# A minibinder and its variants against a bacterial DUF4279 domain-containing protein

Target sequence: MLNNSIEVTFYMESNDYINMREIDKILNIKNAEFYSKGDLFTSPNKKVQFIIEHSYYSFGIDKEENLNEKINKIMQKIEDIKKNLNYIFKKYKLNKELIIYSWANDEATREYKISLKQIQLLSELGIELKIIHYNI

Starting minibinder, 83 residues: GEEAERALALWLRVRKTEAGRRVQQYVVAGADTSPRSRDLFLANFVEVGRKLSDEEVQLLANFLVDAFGVDREFQAEVVARVR

Computed backbone of the complex, before any changes:
Amino acid sequence: MLNNSIEVTFYMESNDYINMREIDKILNIKNAEFYSKGDLFTSPNKKVQFIIEHSYYSFGIDKEENLNEKINKIMQKIEDIKKNLNYIFKKYKLNKELIIYSWANDEATREYKISLKQIQLLSELGIELKIIHYNI
Amino acid sequence: GEEAERALALWLRVRKTEAGRRVQQYVVAGADTSPRSRDLFLANFVEVGRKLSDEEVQLLANFLVDAFGVDREFQAEVVARVR
């Protein structure tokens, strides 16, 4: 149905074990997705099991029609939890990314804006910006 | 079965790549539980599938449907998008 998909995700990971459940207790983000290295995942039908090989924690903004609103909402959430993020980033060695996913099948021009204040917040927290554009 | 063993082996290889790690993330989160998770799974599966043969894409898509309960319409969209 919809071929134009634009999403934003805050993502952090480590190749080492980190108890991501403790990070979730600190951040208390609704619908965060996280696993610790070594966690056993069991599929819903219980036929498949595998070990999660990296510790990671991510959250995003539910699908909205306006990409700039998604950016503003996730950046506001990051600012709201900035003190907790600073604590976590000092305690754990993490790779941290704000990821913008985009694709379109109609080649329409897409634009998004990241304000100076938002750039400064990412820089202060050591969060890298990654843009992934899929060519359909 | 033999097909299931091939699918699991393929999955374990795929998940070592950056895009494959993202596919794993959204599969374990329940890829069809929200439009966001569905879109992110699809985007990353297309990236993975472009480095696979058509047979491998179908094998992996079938495995994900069977193992994770992804519906048939979503499976069809996933395979079509890689092509």
């Amino acid at each position: 149905m919809l071929n134009n998909s634009i999403e934003v995700t805050f993502y952090m990971e480590s190749n080492d074990y980190i108890n991501m459940r403790e990070i979730d207790k600190i951040l208390n983000i609704k619908n965060a997705e996280f696993y610790s290295k070594g966690d056993l995942f069991t599929s819903p039908n219980k036929k498949v099991q595998f070990i999660i090989e990296h510790s990671y924690y991510s959250f995003g903004i539910d699908k909205e029609e306006n990409l700039n609103e998604k950016i503003n909402k996730i950046m506001q959430k990051i600012e709201d939890i900035k003190k907790n993020l600073n604590y976590i980033f000092k305690k754990y060695k993490l790779n941290k990314e704000l990821i913008i996913y985009s694709w379109a099948n109609d080649e329409a021009t897409r634009e998004y804006k990241i304000s100076l204040k938002q750039i400064q917040l990412l820089s202060e927290l050591g969060i890298e910006l990654k843009i992934i554009h899929y060519n359909i | 079965g033999e097909e299931a063993e091939r699918a699991l082996a393929l999955w374990l290889r795929v998940r070592k790549t950056e895009a494959g790690r993202r596919v794993q993330q959204y599969v374990v989160a329940g890829a069809d539980t929200s439009p966001r998770s569905r879109d992110l799974f699809l985007a990353n599966f297309v990236e993975v599938g472009r480095k696979l043969s058509d047979e491998e894409v179908q094998l992996l898509a079938n495995f994900l449907v069977d193992a994770f309960g992804v519906d048939r319409e979503f499976q069809a969209e996933v395979v079509a998008r890689v092509r």

The site spans the target's strands and neighbouring loops. Binder helices 1, 2 and 4 gather around target F41, V48 and F50. Helix 2 also reaches target Y11, Y56 and K130, while helix 3 lies against target E7, Y101, W103 and Y134.

Every structure and binding outcome here comes from computation, not experiment. Each candidate is made from and compared with the parent, the best design so far, and edits always refer to the binder.

## Helices 2 and 3 along the target's strands

Does L40I, where helix 3 rests on target E7 and Y101, render the binder less effective? No, it is predicted to be about equally effective, and the parent stays. Isoleucine meets the same residues, suggesting that either aliphatic shape fits. Elsewhere, binder E77 picks up target M1.

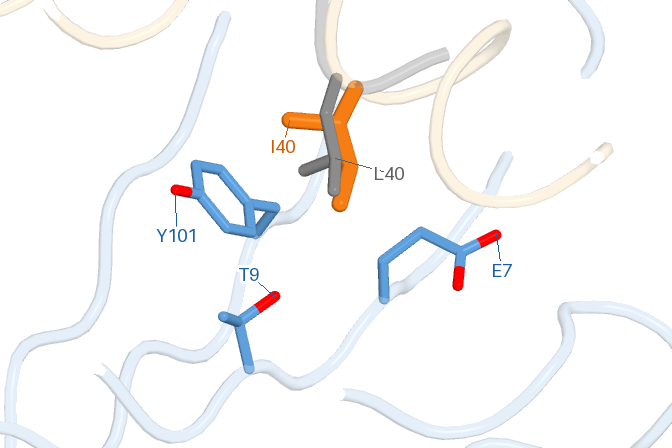
L40I beside target E7, T9 and Y101, with the old side chain gray, the new one orange and target residues blue. Here and below, any dashes link polar atoms that lie close in one sampled model; the discussion ignores those that don't recur across predictions.

Does L42P, at a helix 3 position with no consistent target contact, weaken the interaction? Yes, the predicted interaction weakens, and no reliable binding pose emerges. Proline lacks the backbone NH that a helix uses for hydrogen bonding, so it may distort helix 3.

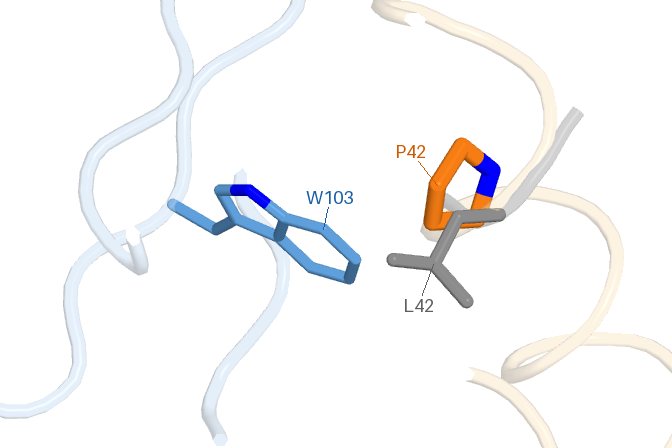
L42P overlaid on the parent's pose, near target W103.

How would one summarise E18R, which replaces a helix 2 glutamate salt-bridged to target K130 but close to acidic E97? Reduced predicted binding, with the binder's placement uncertain. Reversing the charge probably turns attraction to K130 into repulsion.

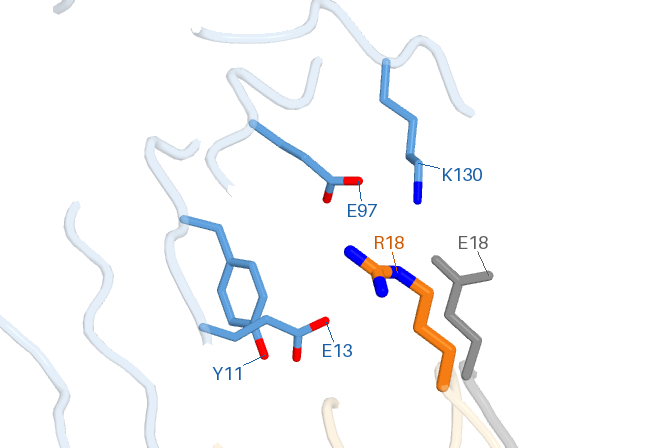
E18R overlaid on the parent's pose, with target Y11, E13, E97 and K130.

Is complex formation favoured or disfavoured by E18M+L40A+R81L? In the parent, E18 pairs with target K130, L40 rests on target E7 and Y101, and R81 in helix 5 grazes target L2 and I136. Formation is predicted to be disfavoured, and the pose is unresolved. A lost salt bridge and thinner packing are plausible causes, though their effects cannot be separated.

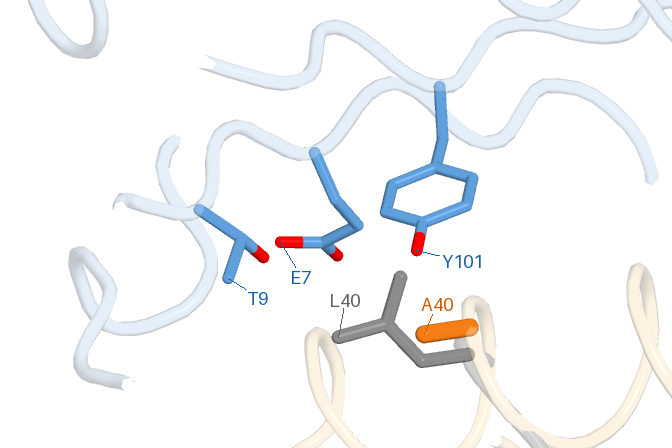
L40A overlaid on the parent's pose, with target E7, T9 and Y101.

## The aromatic patches and their polar surroundings

What consequence does W11V+R36K+F68Y have for binding? Binder W11 in helix 1 and F68 in helix 4 both touch target F50, with F68 also meeting F41 and S43. R36 in helix 3 lies against target E7 and hydrogen-bonds to T9. Predicted binding becomes weaker, without a dependable pose. Altered packing around F50 or lysine's shorter reach could be responsible.

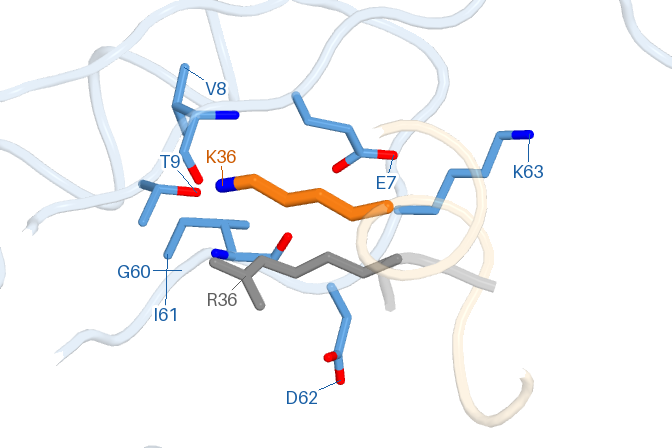
R36K overlaid on the parent's pose, near target E7, V8, T9 and G60.

Which direction does binding move with A29L+D39H+R50P? Binder A29 in helix 2 touches target E33; in helix 3, D39 sits near the like-charged target E7, and R50 hydrogen-bonds to the target backbone at N135. Predicted binding moves downward, and the new contacts are uncertain. A proline within the helix is a natural suspect, but it is not tested alone.

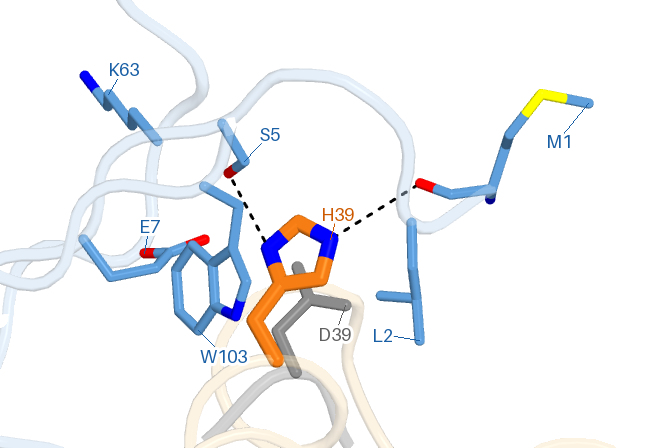
D39H near target L2, S5, E7 and W103.

Does V28L, where helix 2 nestles against target Y35, F41 and F50, render the binder less effective? Yes, on this parent it is predicted to be less effective. Leucine keeps the hydrophobic character and adds reach, but without a trustworthy pose the contacts cannot explain the decline.

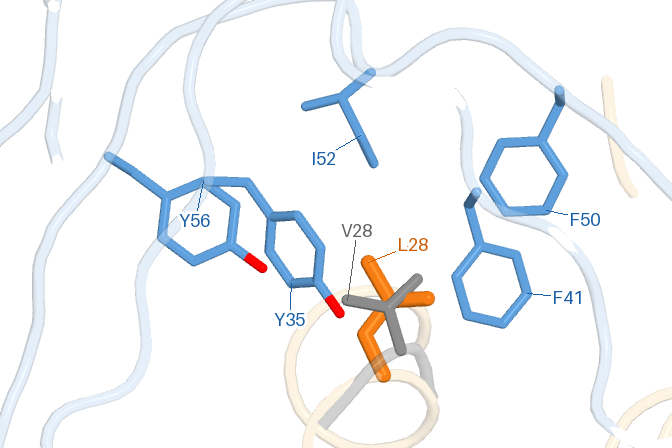
V28L among target Y35, F41, F50, I52 and Y56.

Does R22V weaken the interaction, given that this helix 2 arginine lies on target Y101 near the positive K130? Yes, the modelled interaction weakens, leaving no clear pose. Losing the long side chain's contact with Y101 may cost more than relieving the repulsion saves.

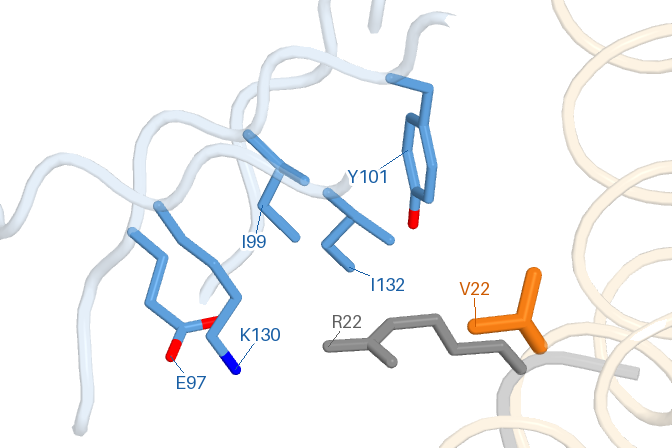
R22V overlaid on the parent's pose, near target E97, I99, Y101 and K130.

How does L42M+R50L+R81K sum up? Binder L42 has no lasting partner, R50 bonds to the backbone of target N135, and R81 brushes target L2 and I136. Predicted binding is reduced and the pose is uncertain, so the starting design remains the parent. Leucine's side chain cannot replace R50's hydrogen bond, which may contribute.

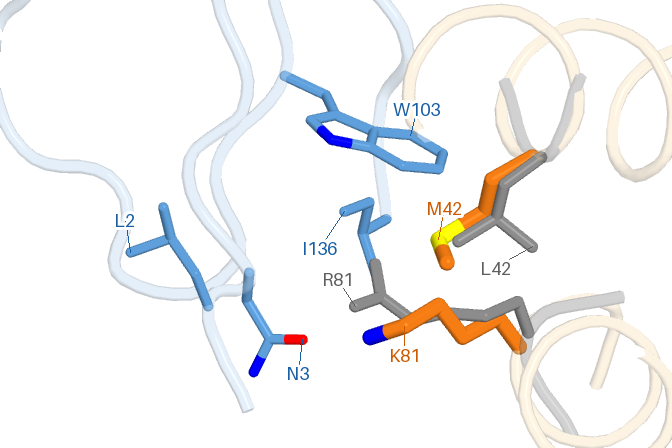
R81K and L42M overlaid on the parent's pose, with target L2, N3, W103 and I136.

## The target's N45 loop and F50

Is complex formation favoured or disfavoured by A67N, where a helix 4 alanine touches target V48 and makes a backbone hydrogen bond to S43? Favoured, in the prediction, and this candidate becomes the parent. Asparagine keeps the V48 contact while touching and hydrogen-bonding to target N45, so its small amide seems suited to this polar loop. Other contacts shift too: binder D39, for example, is no longer close to the charge of target E7.

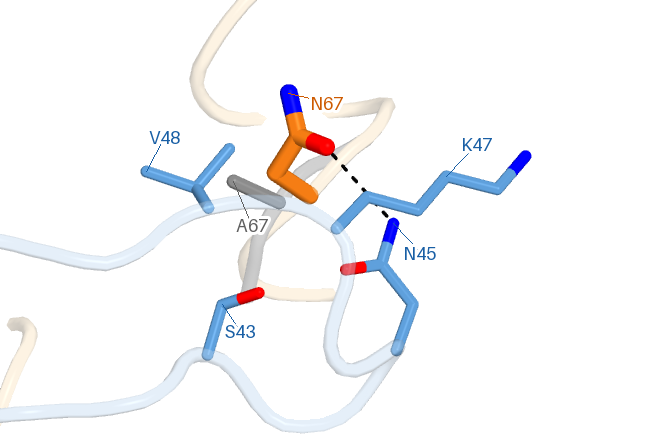
A67N beside target S43, N45, K47 and V48.

What consequence does W11F have, where the helix 1 tryptophan leans on target F50? Predicted binding becomes stronger, and the edit is carried forward. Phenylalanine still meets F50, while binder R15 loses its contact with that ring. The smaller aromatic group may fit more comfortably, although the contacts offer no clear explanation.

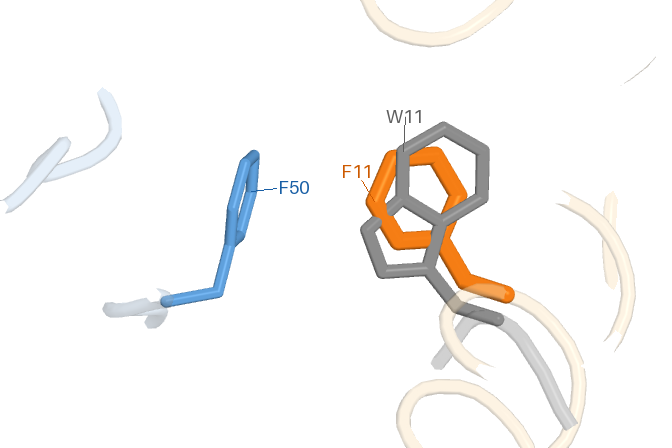
W11F beside target F50.

## The tyrosines on the target's strands

Which direction does binding move with Q25A, where a helix 2 glutamine hydrogen-bonds to target Y11 and touches Y56? Steeply downward, by prediction. Alanine retains the Y56 contact but loses the hydrogen bond, and binder N44 stops packing against target Y134. Glutamine's polar tip appears important here.

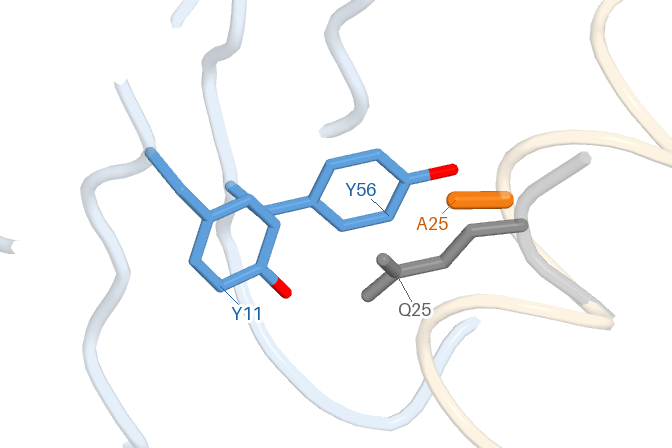
Q25A with target Y11 and Y56.

Does Q25F, replacing that same partner of target Y11 and Y56, render the binder less effective? Yes, it is predicted to be less effective. The ring touches target E33, Y56 and S58 but makes no hydrogen bond. Since the decline is smaller than with alanine, filling the space may partly compensate for the missing amide.

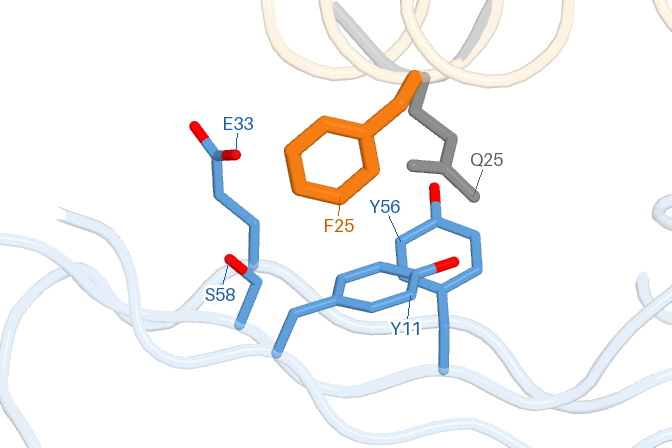
Q25F with target Y11, E33, Y56 and S58.

Does N44H, where helix 3 touches and hydrogen-bonds to target Y134, weaken the interaction? No, the computed interaction is essentially unaffected, and the parent keeps N44. Histidine preserves those contacts and reaches target Y101. Binder R22 gains a hydrogen bond to target Y11 while binder R21 lets go of target H54, so gains and losses may cancel.

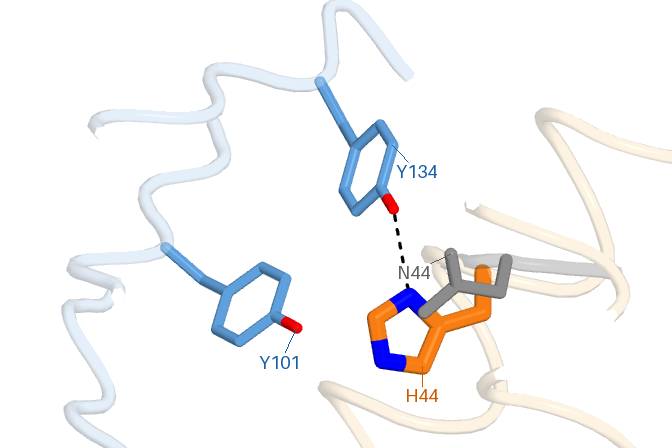
N44H with target Y101 and Y134.

## Around target F50 and E7

How would one summarise L12S, at a helix 1 leucine that sits against target F50? Reduced predicted binding, so the leucine stays. Serine has no persistent target contact, and although binder R15 returns to F50, it stops packing against target E53. A small polar group probably covers the ring poorly.

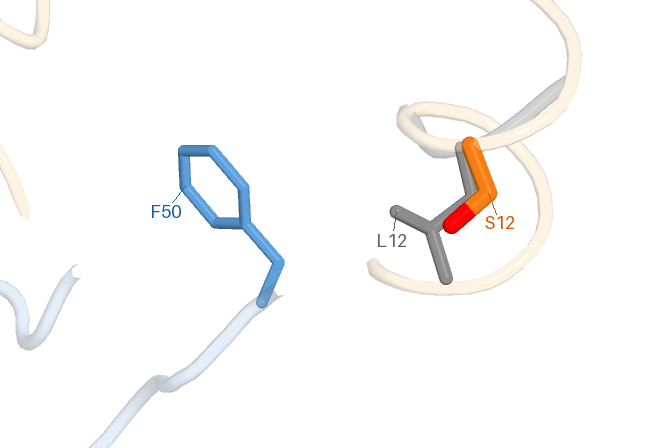
L12S near target F50.

Is complex formation favoured or disfavoured by V28L+D39R+L40I? In the parent, V28 meets target Y35, F41 and F50, D39 touches target L2 and W103, and L40 rests on target E7 and Y101. Formation is predicted to be favoured, and all three edits are carried forward.

Binder L28 adds contacts with target I52 and Y56 and a backbone hydrogen bond to Y35. R39 forms salt bridges with target E7 and E64, despite the nearby positive K70, and I40 keeps leucine's partners. Binder Q25 switches its hydrogen bonding from target Y11 to E33 and S58. Charge matching is an appealing explanation, since V28L alone ranks lower and L40I alone is neutral. Those comparisons use the starting design, however, and D39R is never isolated, so the credit belongs to the combination.

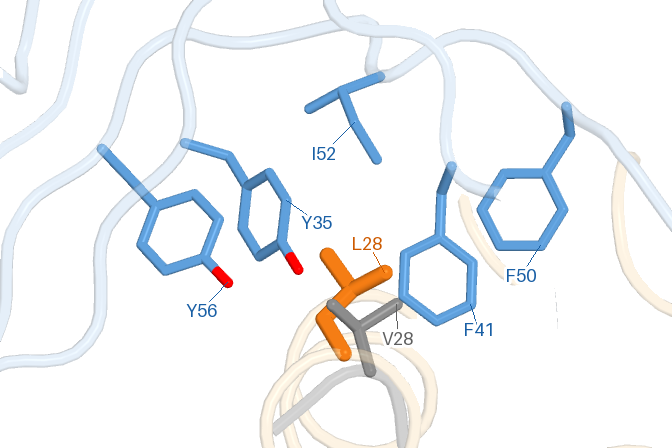
V28L within the combined candidate, among target Y35, F41, F50, I52 and Y56.

What consequence does R15S+R39W+N67R have for binding? Binder R15 in helix 1 pairs with target E53 and bonds to the backbone of I51, R39 pairs with target E7 and E64, and N67 bonds to target N45. Predicted binding becomes much weaker, and the parent stays. Serine only skims target H54, tryptophan touches target L2, W103 and I136 without salt bridges, and the new arginine sits beside the positive target K47. Lost polar contacts and added repulsion probably act together, outweighing binder R22's new salt bridges to target E13 and E97.

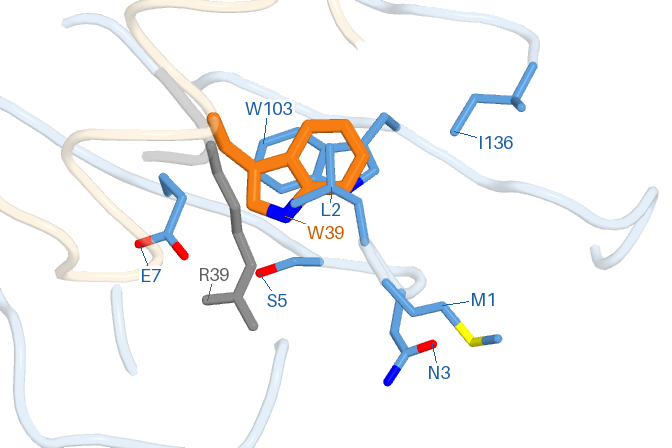
R39W near target L2, E7, W103 and I136.

## The interface as a whole

The best design carries W11F+V28L+D39R+L40I+A67N and is predicted to bind far better than the start, with a confidently modelled interface.

Its sequence: GEEAERALALFLRVRKTEAGRRVQQYVLAGADTSPRSRRIFLANFVEVGRKLSDEEVQLLANFLVDNFGVDREFQAEVVARVR

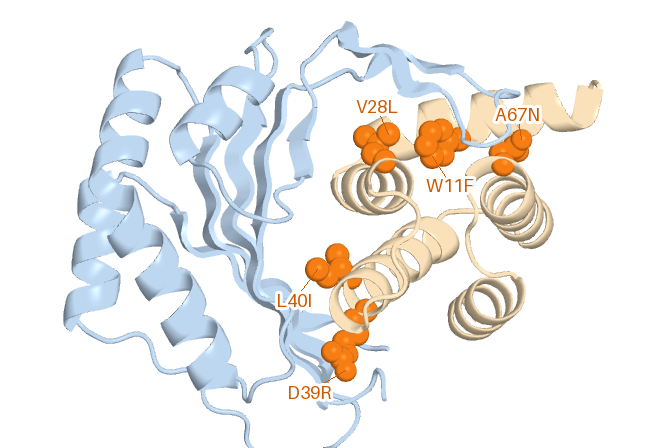
The whole final complex, with the target pale blue, the binder pale orange and side chains that differ from the start as orange spheres.

The predictions favour hydrophobic cover around target F50, supplied by binder F11, L12, L28 and F68. Phenylalanine ranks above tryptophan at 11, while leucine at 28 is favoured only in the candidate that also carries R39 and I40. Position 40 accepts either leucine or isoleucine.

Around that cover, they favour matched polar groups on the binder: glutamine at 25 to hydrogen-bond with the target's strands, asparagine at 67 for target N45, and asparagine or histidine at 44 for target Y134. The preferred design also pairs binder E18 with target K130, R15 with target E53, and R39 with target E7 and E64, and keeps the long R22 beside target Y101.

They argue against proline in helix 3, a positive charge at 18, valine at 22, serine at 12 and nonpolar replacements at 25. Giving up the arginines at 15 and 39 while placing one beside target K47 is also strongly disfavoured, though that evidence applies only to the edits together.